# Editing an antibody Fv against a ferredoxin

The target is ferredoxin from Planctomycetota: MKDVKNGKPEVASAAKKAVKLGFGRSSHVLVICMDRKTGKCCKGEAMAEAWKHLKTRCRELRKAGHAPVIRIKSACLDICKAGPIIGVLPDDVWYGFCTPAVIDRIFDEHLAKGDIVNEYVIASNQQTS

The starting Fv, with heavy (HC) and light (LC) chains each numbered sequentially: VH: EVQLQQSGAELVRAGSSVKMSCKASGYPFTNYAMNWVKQRPGQGLEWIGYIITYSGYTKYNEKFKGKTTLTVDKSSSTAYMQLRSLTSEDSAVYFCARLKRVKTRYIMDYWGQGTTLTVSS VL: DISMTQGTSSLSARLGDRVTISCRASQDISNRLNWYQQKPDGTVSLLIYYASNLQSGVPSRFSGSGSGTDYSLTISTLEQEDIATYFCQQDYGSPDTFGGGTKLEIK

A model of the two together, with the target as the first chain:
Amino acid sequence: MKDVKNGKPEVASAAKKAVKLGFGRSSHVLVICMDRKTGKCCKGEAMAEAWKHLKTRCRELRKAGHAPVIRIKSACLDICKAGPIIGVLPDDVWYGFCTPAVIDRIFDEHLAKGDIVNEYVIASNQQTS
Amino acid sequence: EVQLQQSGAELVRAGSSVKMSCKASGYPFTNYAMNWVKQRPGQGLEWIGYIITYSGYTKYNEKFKGKTTLTVDKSSSTAYMQLRSLTSEDSAVYFCARLKRVKTRYIMDYWGQGTTLTVSS
Amino acid sequence: DISMTQGTSSLSARLGDRVTISCRASQDISNRLNWYQQKPDGTVSLLIYYASNLQSGVPSRFSGSGSGTDYSLTISTLEQEDIATYFCQQDYGSPDTFGGGTKLEIK
Repeated sequence: MKDVKNGKPEVASAAKKAVKLGFGRSSHVLVICMDRKTGKCCKGEAMAEAWKHLKTRCRELRKAGHAPVIRIKSACLDICKAGPIIGVLPDDVWYGFCTPAVIDRIFDEHLAKGDIVNEYVIASNQQTS
Repeated sequence: EVQLQQSGAELVRAGSSVKMSCKASGYPFTNYAMNWVKQRPGQGLEWIGYIITYSGYTKYNEKFKGKTTLTVDKSSSTAYMQLRSLTSEDSAVYFCARLKRVKTRYIMDYWGQGTTLTVSS
Repeated sequence: DISMTQGTSSLSARLGDRVTISCRASQDISNRLNWYQQKPDGTVSLLIYYASNLQSGVPSRFSGSGSGTDYSLTISTLEQEDIATYFCQQDYGSPDTFGGGTKLEIK
């Protein structure tokens, strides 16, 4: 028991919890940049609103039995403009001005069908011509 | 086993409306969007639009806006397509197809058998 | 809209032949190209996605290739059950669009 404590039983316990939370079987991971200072990229109220709306949309998917969408707060990404900023992984598409309305389009178009919401894209690994 | 069972052939008069169904079984209905595709006799395929089955959100090919309404009934795992103001140009086979994400791509991995619509004058 | 062109609408070949069906996009679609098979009874099934990935359950005699604007579906050894119409489809831009199809017949 003690020798197994150095990794194996804690790993097994963590694995069970991770699976319950949807890690390893998520369709997407959404990273939201949180301004840790003065809200220079957007006001703190807008950041809190975006986070709350992400939570609501992820919960809606879970209740509907959809594959999990993991949401992550990040420390400031030093973009510091056009917030709230949300990155969609593994697609590597990053959006600015992520109000609840923009978040809805991300879920309903990008996550649902792969239709990138081009007007709010600030970075993408896809070539445009 | 995944199955998409579409409603039977329809013969309708021009100017009327028709509503056809696509009943899903063998998978969690609300986890996948439903695409709809039109095939005119001897012609290629046209994408009509999709519906997100858990919310009812729809996106249409601009060509079919105003002609088509997509809906779902989650309790019966059934998607519906209504066509209005029918003309002979609407005579076609209509398919529903499940939209699945594979890694970073979206594919129509299972198709219904099609519903044949014939519009008479 | 991104237009998809299949240059041959009908193709005749003998059993055992190597068959290639071409598809051209009006712009670079970054390998976002799928191939579908429609049997004579109207049944449609996915063969190839993302230009070259074989869908589960599809015989290994089918393969896809190409990049940019030019794509191909190859049947290495034609069999009777391969009599069908083959459609390419892009999912790079909205709306999704399909080629006009290539009907494959046995000589």

All structures and binding effects described here are computed predictions, not measurements.

## 1. HC Y50F and LC S94R

HC Tyr50, in CDR-H2, hydrogen-bonds to the backbone of target Asp108 and rests against target Lys113, while LC Ser94 grazes target Asp115. Predicted binding is much weaker, so the starting design remains the current lead.

No reliable pose emerges. Phenylalanine lacks the hydroxyl needed for the backbone bond, a plausible cost, though the bulky arginine may also interfere.

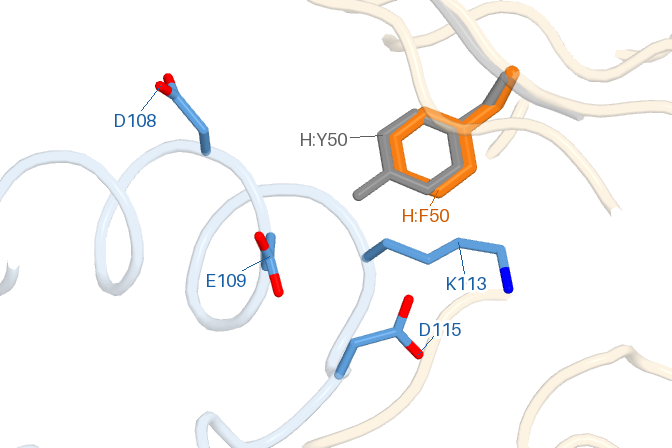
HC Y50F overlaid on the lead's pose, with the old side chain gray, the new one orange, and target Asp108, Glu109, Lys113 and Asp115 blue. Each close-up shows one of several predicted models, with close polar atoms joined by dashes; a bond that most other predictions lack is treated as absent in the text.

## 2. HC T30R, HC Y50F and LC R32Y

Y50F returns alongside edits to HC Thr30, which hydrogen-bonds to the backbone of target Ala64, and LC Arg32, which brushes target Gln126. The combination is expected to hurt badly and is dropped.

The complex cannot be modelled with confidence. Both mutants so far lack the Tyr50 hydroxyl, but neither isolates its effect.

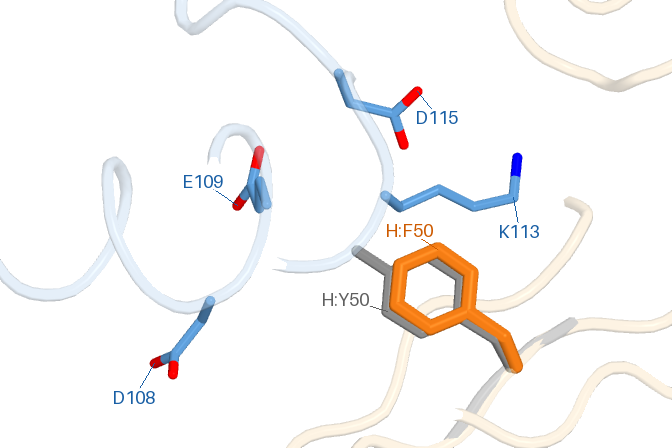
HC Y50F on the lead's pose, near target Asp108, Glu109, Lys113 and Asp115.

## 3. HC I52P, HC Y54S and HC T104L

In CDR-H2, Ile52 lies against target Asp108 and Ala112, and Tyr54 covers target Leu61, Ala64 and His66. HC Thr104 just reaches target Pro90. The modelled interaction gets far weaker, and the lead stands.

The new contacts are uncertain. Serine probably leaves the largely nonpolar patch under Tyr54 uncovered, and proline may distort the loop.

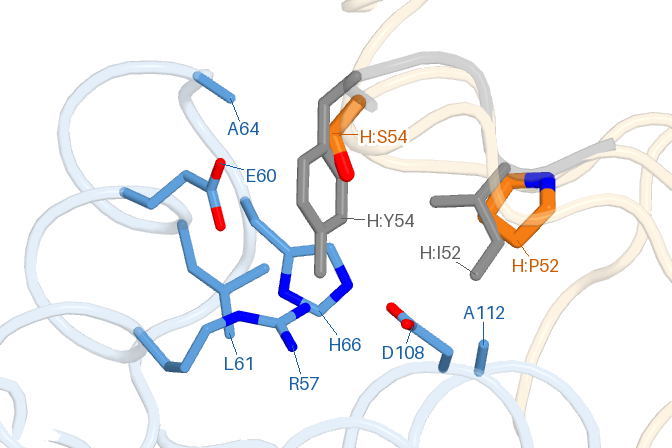
HC Y54S and I52P on the lead's pose, with target Leu61, Ala64, His66, Asp108 and Ala112.

## 4. HC I52V and HC S55E

This mutant shortens HC Ile52, which contacts target Asp108 and Ala112, and adds charge at HC Ser55, which has no consistent partner. The pair is predicted to weaken binding sharply and is discarded.

Without a trustworthy pose, the cause is conjecture: glutamate may be repelled by the nearby target Asp108.

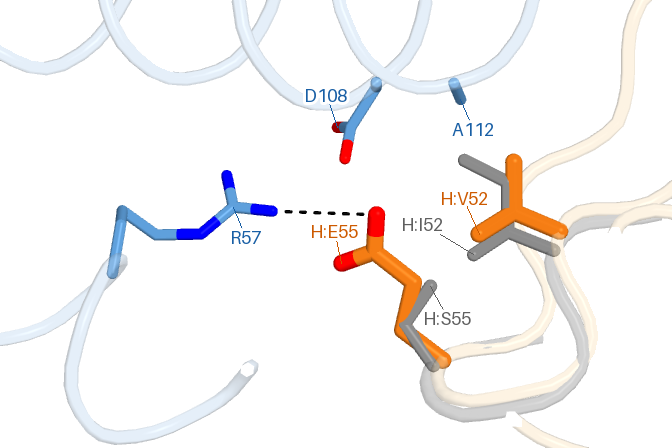
HC I52V and S55E beside target Arg57, Asp108 and Ala112.

## 5. HC Y54L, HC Y57M, HC Y106P and LC S94R

HC Tyr54 covers the patch around target Leu61, and HC Tyr57 lies on target Asp108 and Glu109, hydrogen-bonding to the latter. HC Tyr106, in CDR-H3, bonds to the target's His28 and its His110 and Leu111 backbone while lying along Ala112 to Gly114. LC Ser94 skims target Asp115. Predicted binding is far weaker, leaving the lead unchanged.

No dependable complex forms in the model. Losing these rings probably sacrifices both packing and hydrogen bonds.

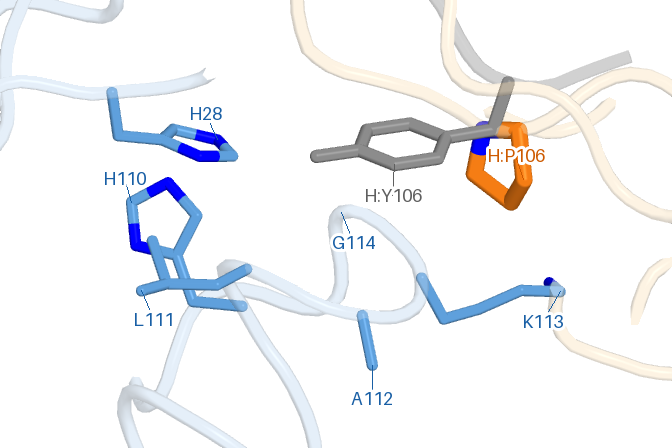
HC Y106P on the lead's pose, with target His28 and His110 to Gly114.

## 6. HC R101N, HC Y106R and LC Y92H

HC Arg101 forms a salt bridge with target Asp91 and hydrogen-bonds to the target's His28 and Ser27 backbone. HC Tyr106 holds target His28 and the His110 to Gly114 stretch, and LC Tyr92 grazes target Gln127. These edits are expected to hurt greatly and are not kept.

The pose is unresolved. Asparagine is short and neutral, so it probably cannot replace the arginine's reach or charge.

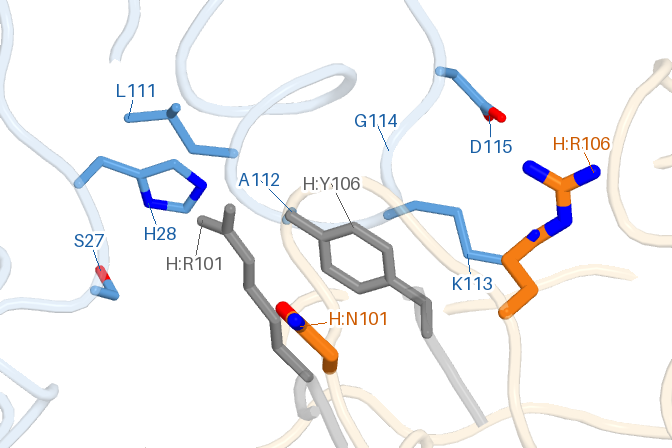
HC Y106R and R101N on the lead's pose, with target Ser27, His28 and Leu111 to Asp115.

## 7. HC N31S, LC R32F, LC Y92R and LC D96S

HC Asn31 hydrogen-bonds to the backbone of target Gly65. LC Arg32 and Tyr92 lightly touch target Gln126 and Gln127 respectively, and LC Asp96, in CDR-L3, forms a salt bridge with target Lys113. The modelled interaction gets much weaker, so the lead stays.

The antibody has no convincing placement. One likely cost is that serine cannot balance the lysine's positive charge.

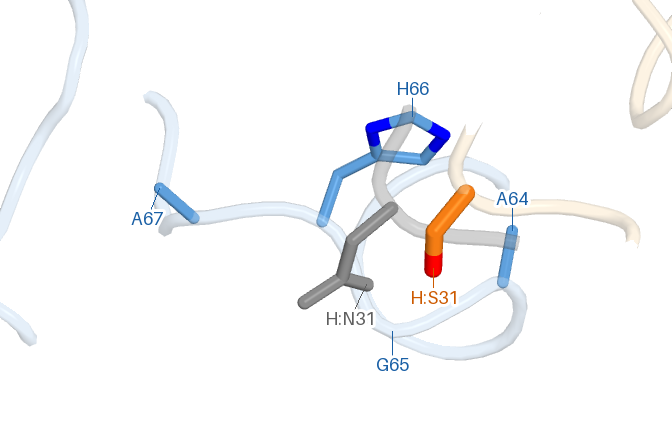
HC N31S beside target Ala64, Gly65, His66 and Ala67.

## 8. HC I52V and LC Y92F

HC Ile52 sits against target Asp108 and Ala112, while LC Tyr92 makes only glancing contact with target Gln127. Predicted binding is much stronger, and this mutant becomes the current lead.

Val52 keeps both partners and Phe92 settles against Gln127, although HC Asn31 loses its bond to target Gly65. Slightly smaller side chains may allow a closer fit, but neither edit can take sole credit. Since valine is tolerated here, S55E is the likelier culprit in mutant 4.

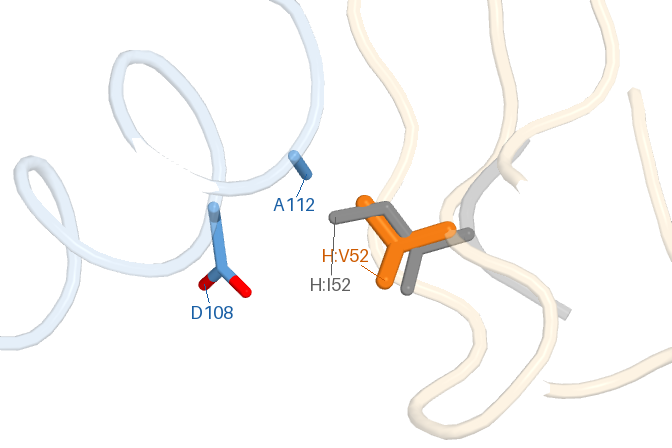
HC I52V beside target Asp108 and Ala112.

## 9. HC P28T, HC N31V and HC I107A

In the current lead, HC Asn31 of CDR-H1 leans on target His66 and bonds to its backbone. HC Pro28 and Ile107 have no lasting target contact. The edits are predicted to strengthen binding and are all carried forward.

Val31 rests on target Gly65 and bonds to His66 through its own backbone, which needs no polar side chain. Thr28 brushes target Ala64. Elsewhere, HC Ser55 gains a hydrogen bond to target Asp108, HC Arg101 loses its salt bridge, and HC Tyr106 loses its bond to target His28 and its packing against target Ala112. This mixed exchange does not clearly explain the gain.

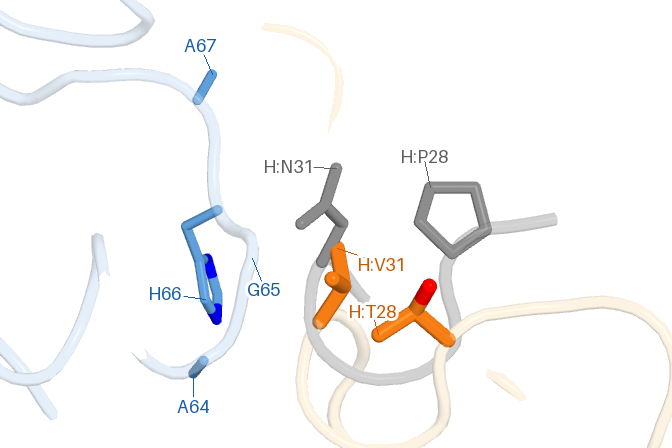
HC N31V and P28T beside target Ala64 to Ala67.

## 10. HC R101N, HC Y106W, LC R32H and LC F92M

HC Arg101 now bonds to target His28, His66 and Leu111, and HC Tyr106 to the target backbone at His110 and Leu111. LC Arg32 bonds to the backbone of target Gly114, and LC Phe92 skims target Gln126 and Thr128. The modelled interaction gets far weaker, and mutant 9 remains the lead.

Trp106 still lies on target Lys113 and Gly114 but makes neither backbone bond. Asn101 scarcely reaches Leu111, His32 has no stable partner, and Met92 meets target Gln127. The lost hydrogen bonds probably outweigh a salt bridge gained between HC Lys59 and target Asp115.

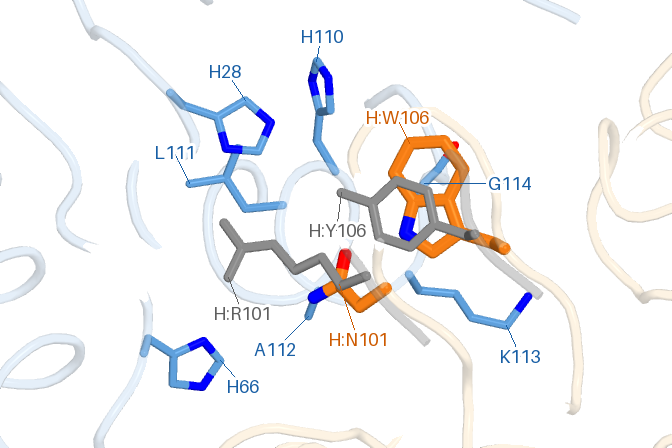
HC Y106W and R101N with target His28, His66 and His110 to Gly114.

## 11. HC T30V, HC Y50R, LC S94G and LC D96N

HC Thr30 and Tyr50 bond to the target backbone at Ala64 and Asp108 respectively. Tyr50 and LC Asp96 both engage target Lys113, and LC Ser94 grazes target Asp115. This set is expected to hurt severely and is rejected.

The pose is unreliable, but adding an arginine beside Lys113 while neutralizing the lysine's partner could turn attraction into repulsion.

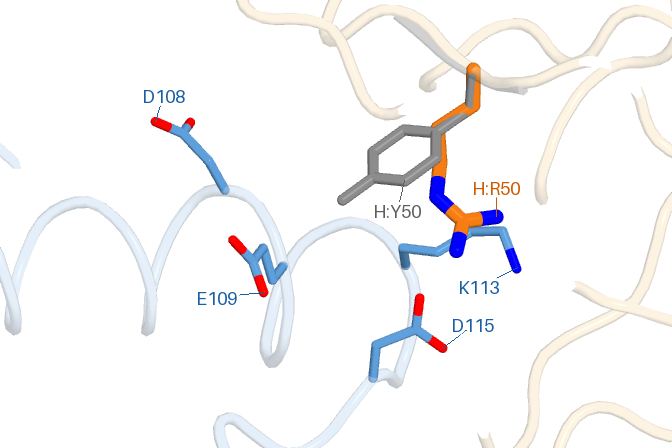
HC Y50R on the lead's pose, near target Asp108, Glu109, Lys113 and Asp115.

## 12. HC Y50S, HC Y57Q, HC Y106V and LC D96G

HC Tyr50, HC Tyr106 and LC Asp96 all contact target Lys113, while HC Tyr57 covers target Asp108 and Glu109. Predicted binding is much weaker, and the lead holds.

No clear binding mode appears. The smaller replacements probably dismantle the aromatic and acidic surroundings of the lysine.

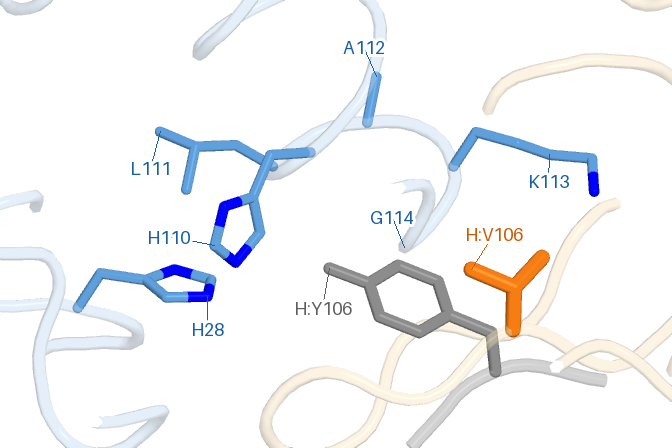
HC Y106V on the lead's pose, with target His28 and His110 to Gly114.

## 13. HC K100N, LC S30N, LC D91N and LC G93Q

LC Asp91 lightly touches target Asp115, while HC Lys100, LC Ser30 and LC Gly93 make no steady contact. Together the edits are expected to help, and the mutant becomes the current lead.

Asn91 still grazes Asp115, Asn30 just reaches target Gln126, and Asn100 and Gln93 remain without partners. HC Arg101 regains its links to target Ser27 and Asp91, and HC Val31 adds packing against target His66. Removing a negative charge near Asp115 may ease repulsion, though indirect effects on loop shape could also contribute.

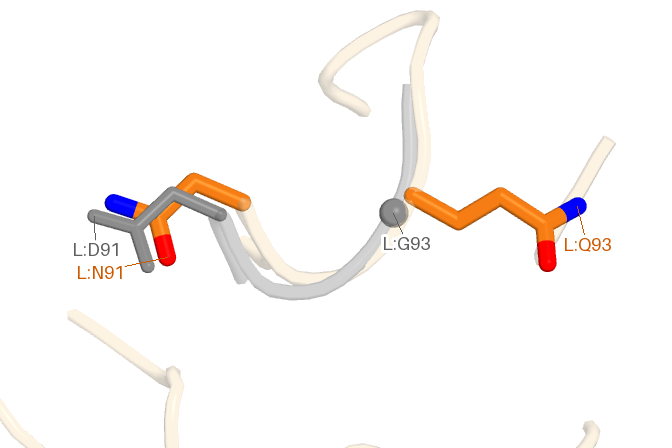
LC D91N and G93Q, with no target residue close enough to be drawn.

## 14. HC T28L, HC Y50W and HC Y106D

HC Thr28 brushes target Ala64, while HC Tyr50 and Tyr106 bond to the target backbone and flank target Lys113. The mutant is predicted to weaken binding greatly and is set aside.

Its placement is doubtful. Tryptophan is bulkier and lacks the hydroxyl, and aspartate seems poorly suited to facing backbone carbonyls.

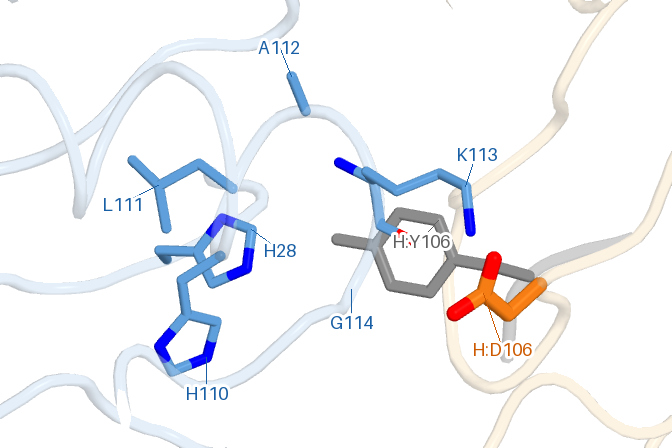
HC Y106D on the lead's pose, with target His28 and His110 to Gly114.

## 15. HC T28E, HC V31Q and HC Y50Q

HC Thr28 skims target Ala64, HC Val31 rests on target Gly65 and His66, and HC Tyr50 spans target Asp108 and Lys113. The modelled interaction gets far weaker, so the lead is retained.

No credible pose is found. Glutamine can form hydrogen bonds but probably lacks the reach and flat surface of Tyr50; the CDR-H1 edits may add to the cost.

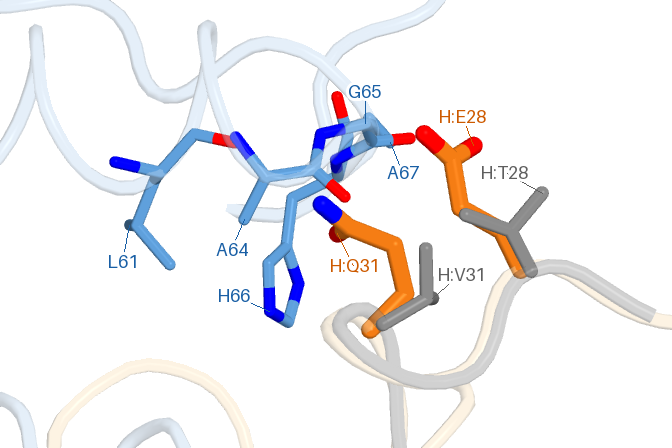
HC V31Q and T28E on the lead's pose, with target Leu61 and Ala64 to Ala67.

## What the predictions favor

Mutant 13 is the best overall, with much stronger predicted binding than the start. It carries HC P28T, N31V, I52V, K100N and I107A, plus LC S30N, D91N, Y92F and G93Q.

Its sequence: VH: EVQLQQSGAELVRAGSSVKMSCKASGYTFTVYAMNWVKQRPGQGLEWIGYIVTYSGYTKYNEKFKGKTTLTVDKSSSTAYMQLRSLTSEDSAVYFCARLNRVKTRYAMDYWGQGTTLTVSS VL: DISMTQGTSSLSARLGDRVTISCRASQDINNRLNWYQQKPDGTVSLLIYYASNLQSGVPSRFSGSGSGTDYSLTISTLEQEDIATYFCQQNFQSPDTFGGGTKLEIK

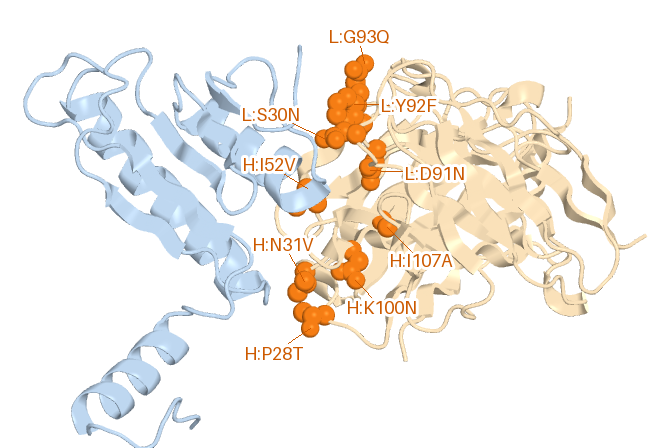
The final complex, with the target pale blue, the binder pale orange, and side chains that differ from the start as orange spheres.

The predictions favor a binder that grips the target's Asp108 to Lys113 helical segment with tyrosines. HC Tyr50 and Tyr106 combine backbone hydrogen bonds with packing against target Lys113, whose charge is met by LC Asp96, and HC Tyr57 bonds to target Glu109. HC Tyr54 covers the patch around target Leu61, while the long, positive HC Arg101 reaches target His28 and Asp91.

Around this core, the models favor compact side chains: HC Thr30 and Val31 against target Ala64 to His66, and HC Val52 and Ser55 beside target Asp108. The best design also has phenylalanine at LC 92 and a neutral residue at LC 91.

They disfavor replacing the core tyrosines, HC Arg101 or LC Asp96, and probably also placing an acid beside target Asp108 or a base beside target Lys113. Because every mutant combines several edits, these preferences for single positions remain inferences.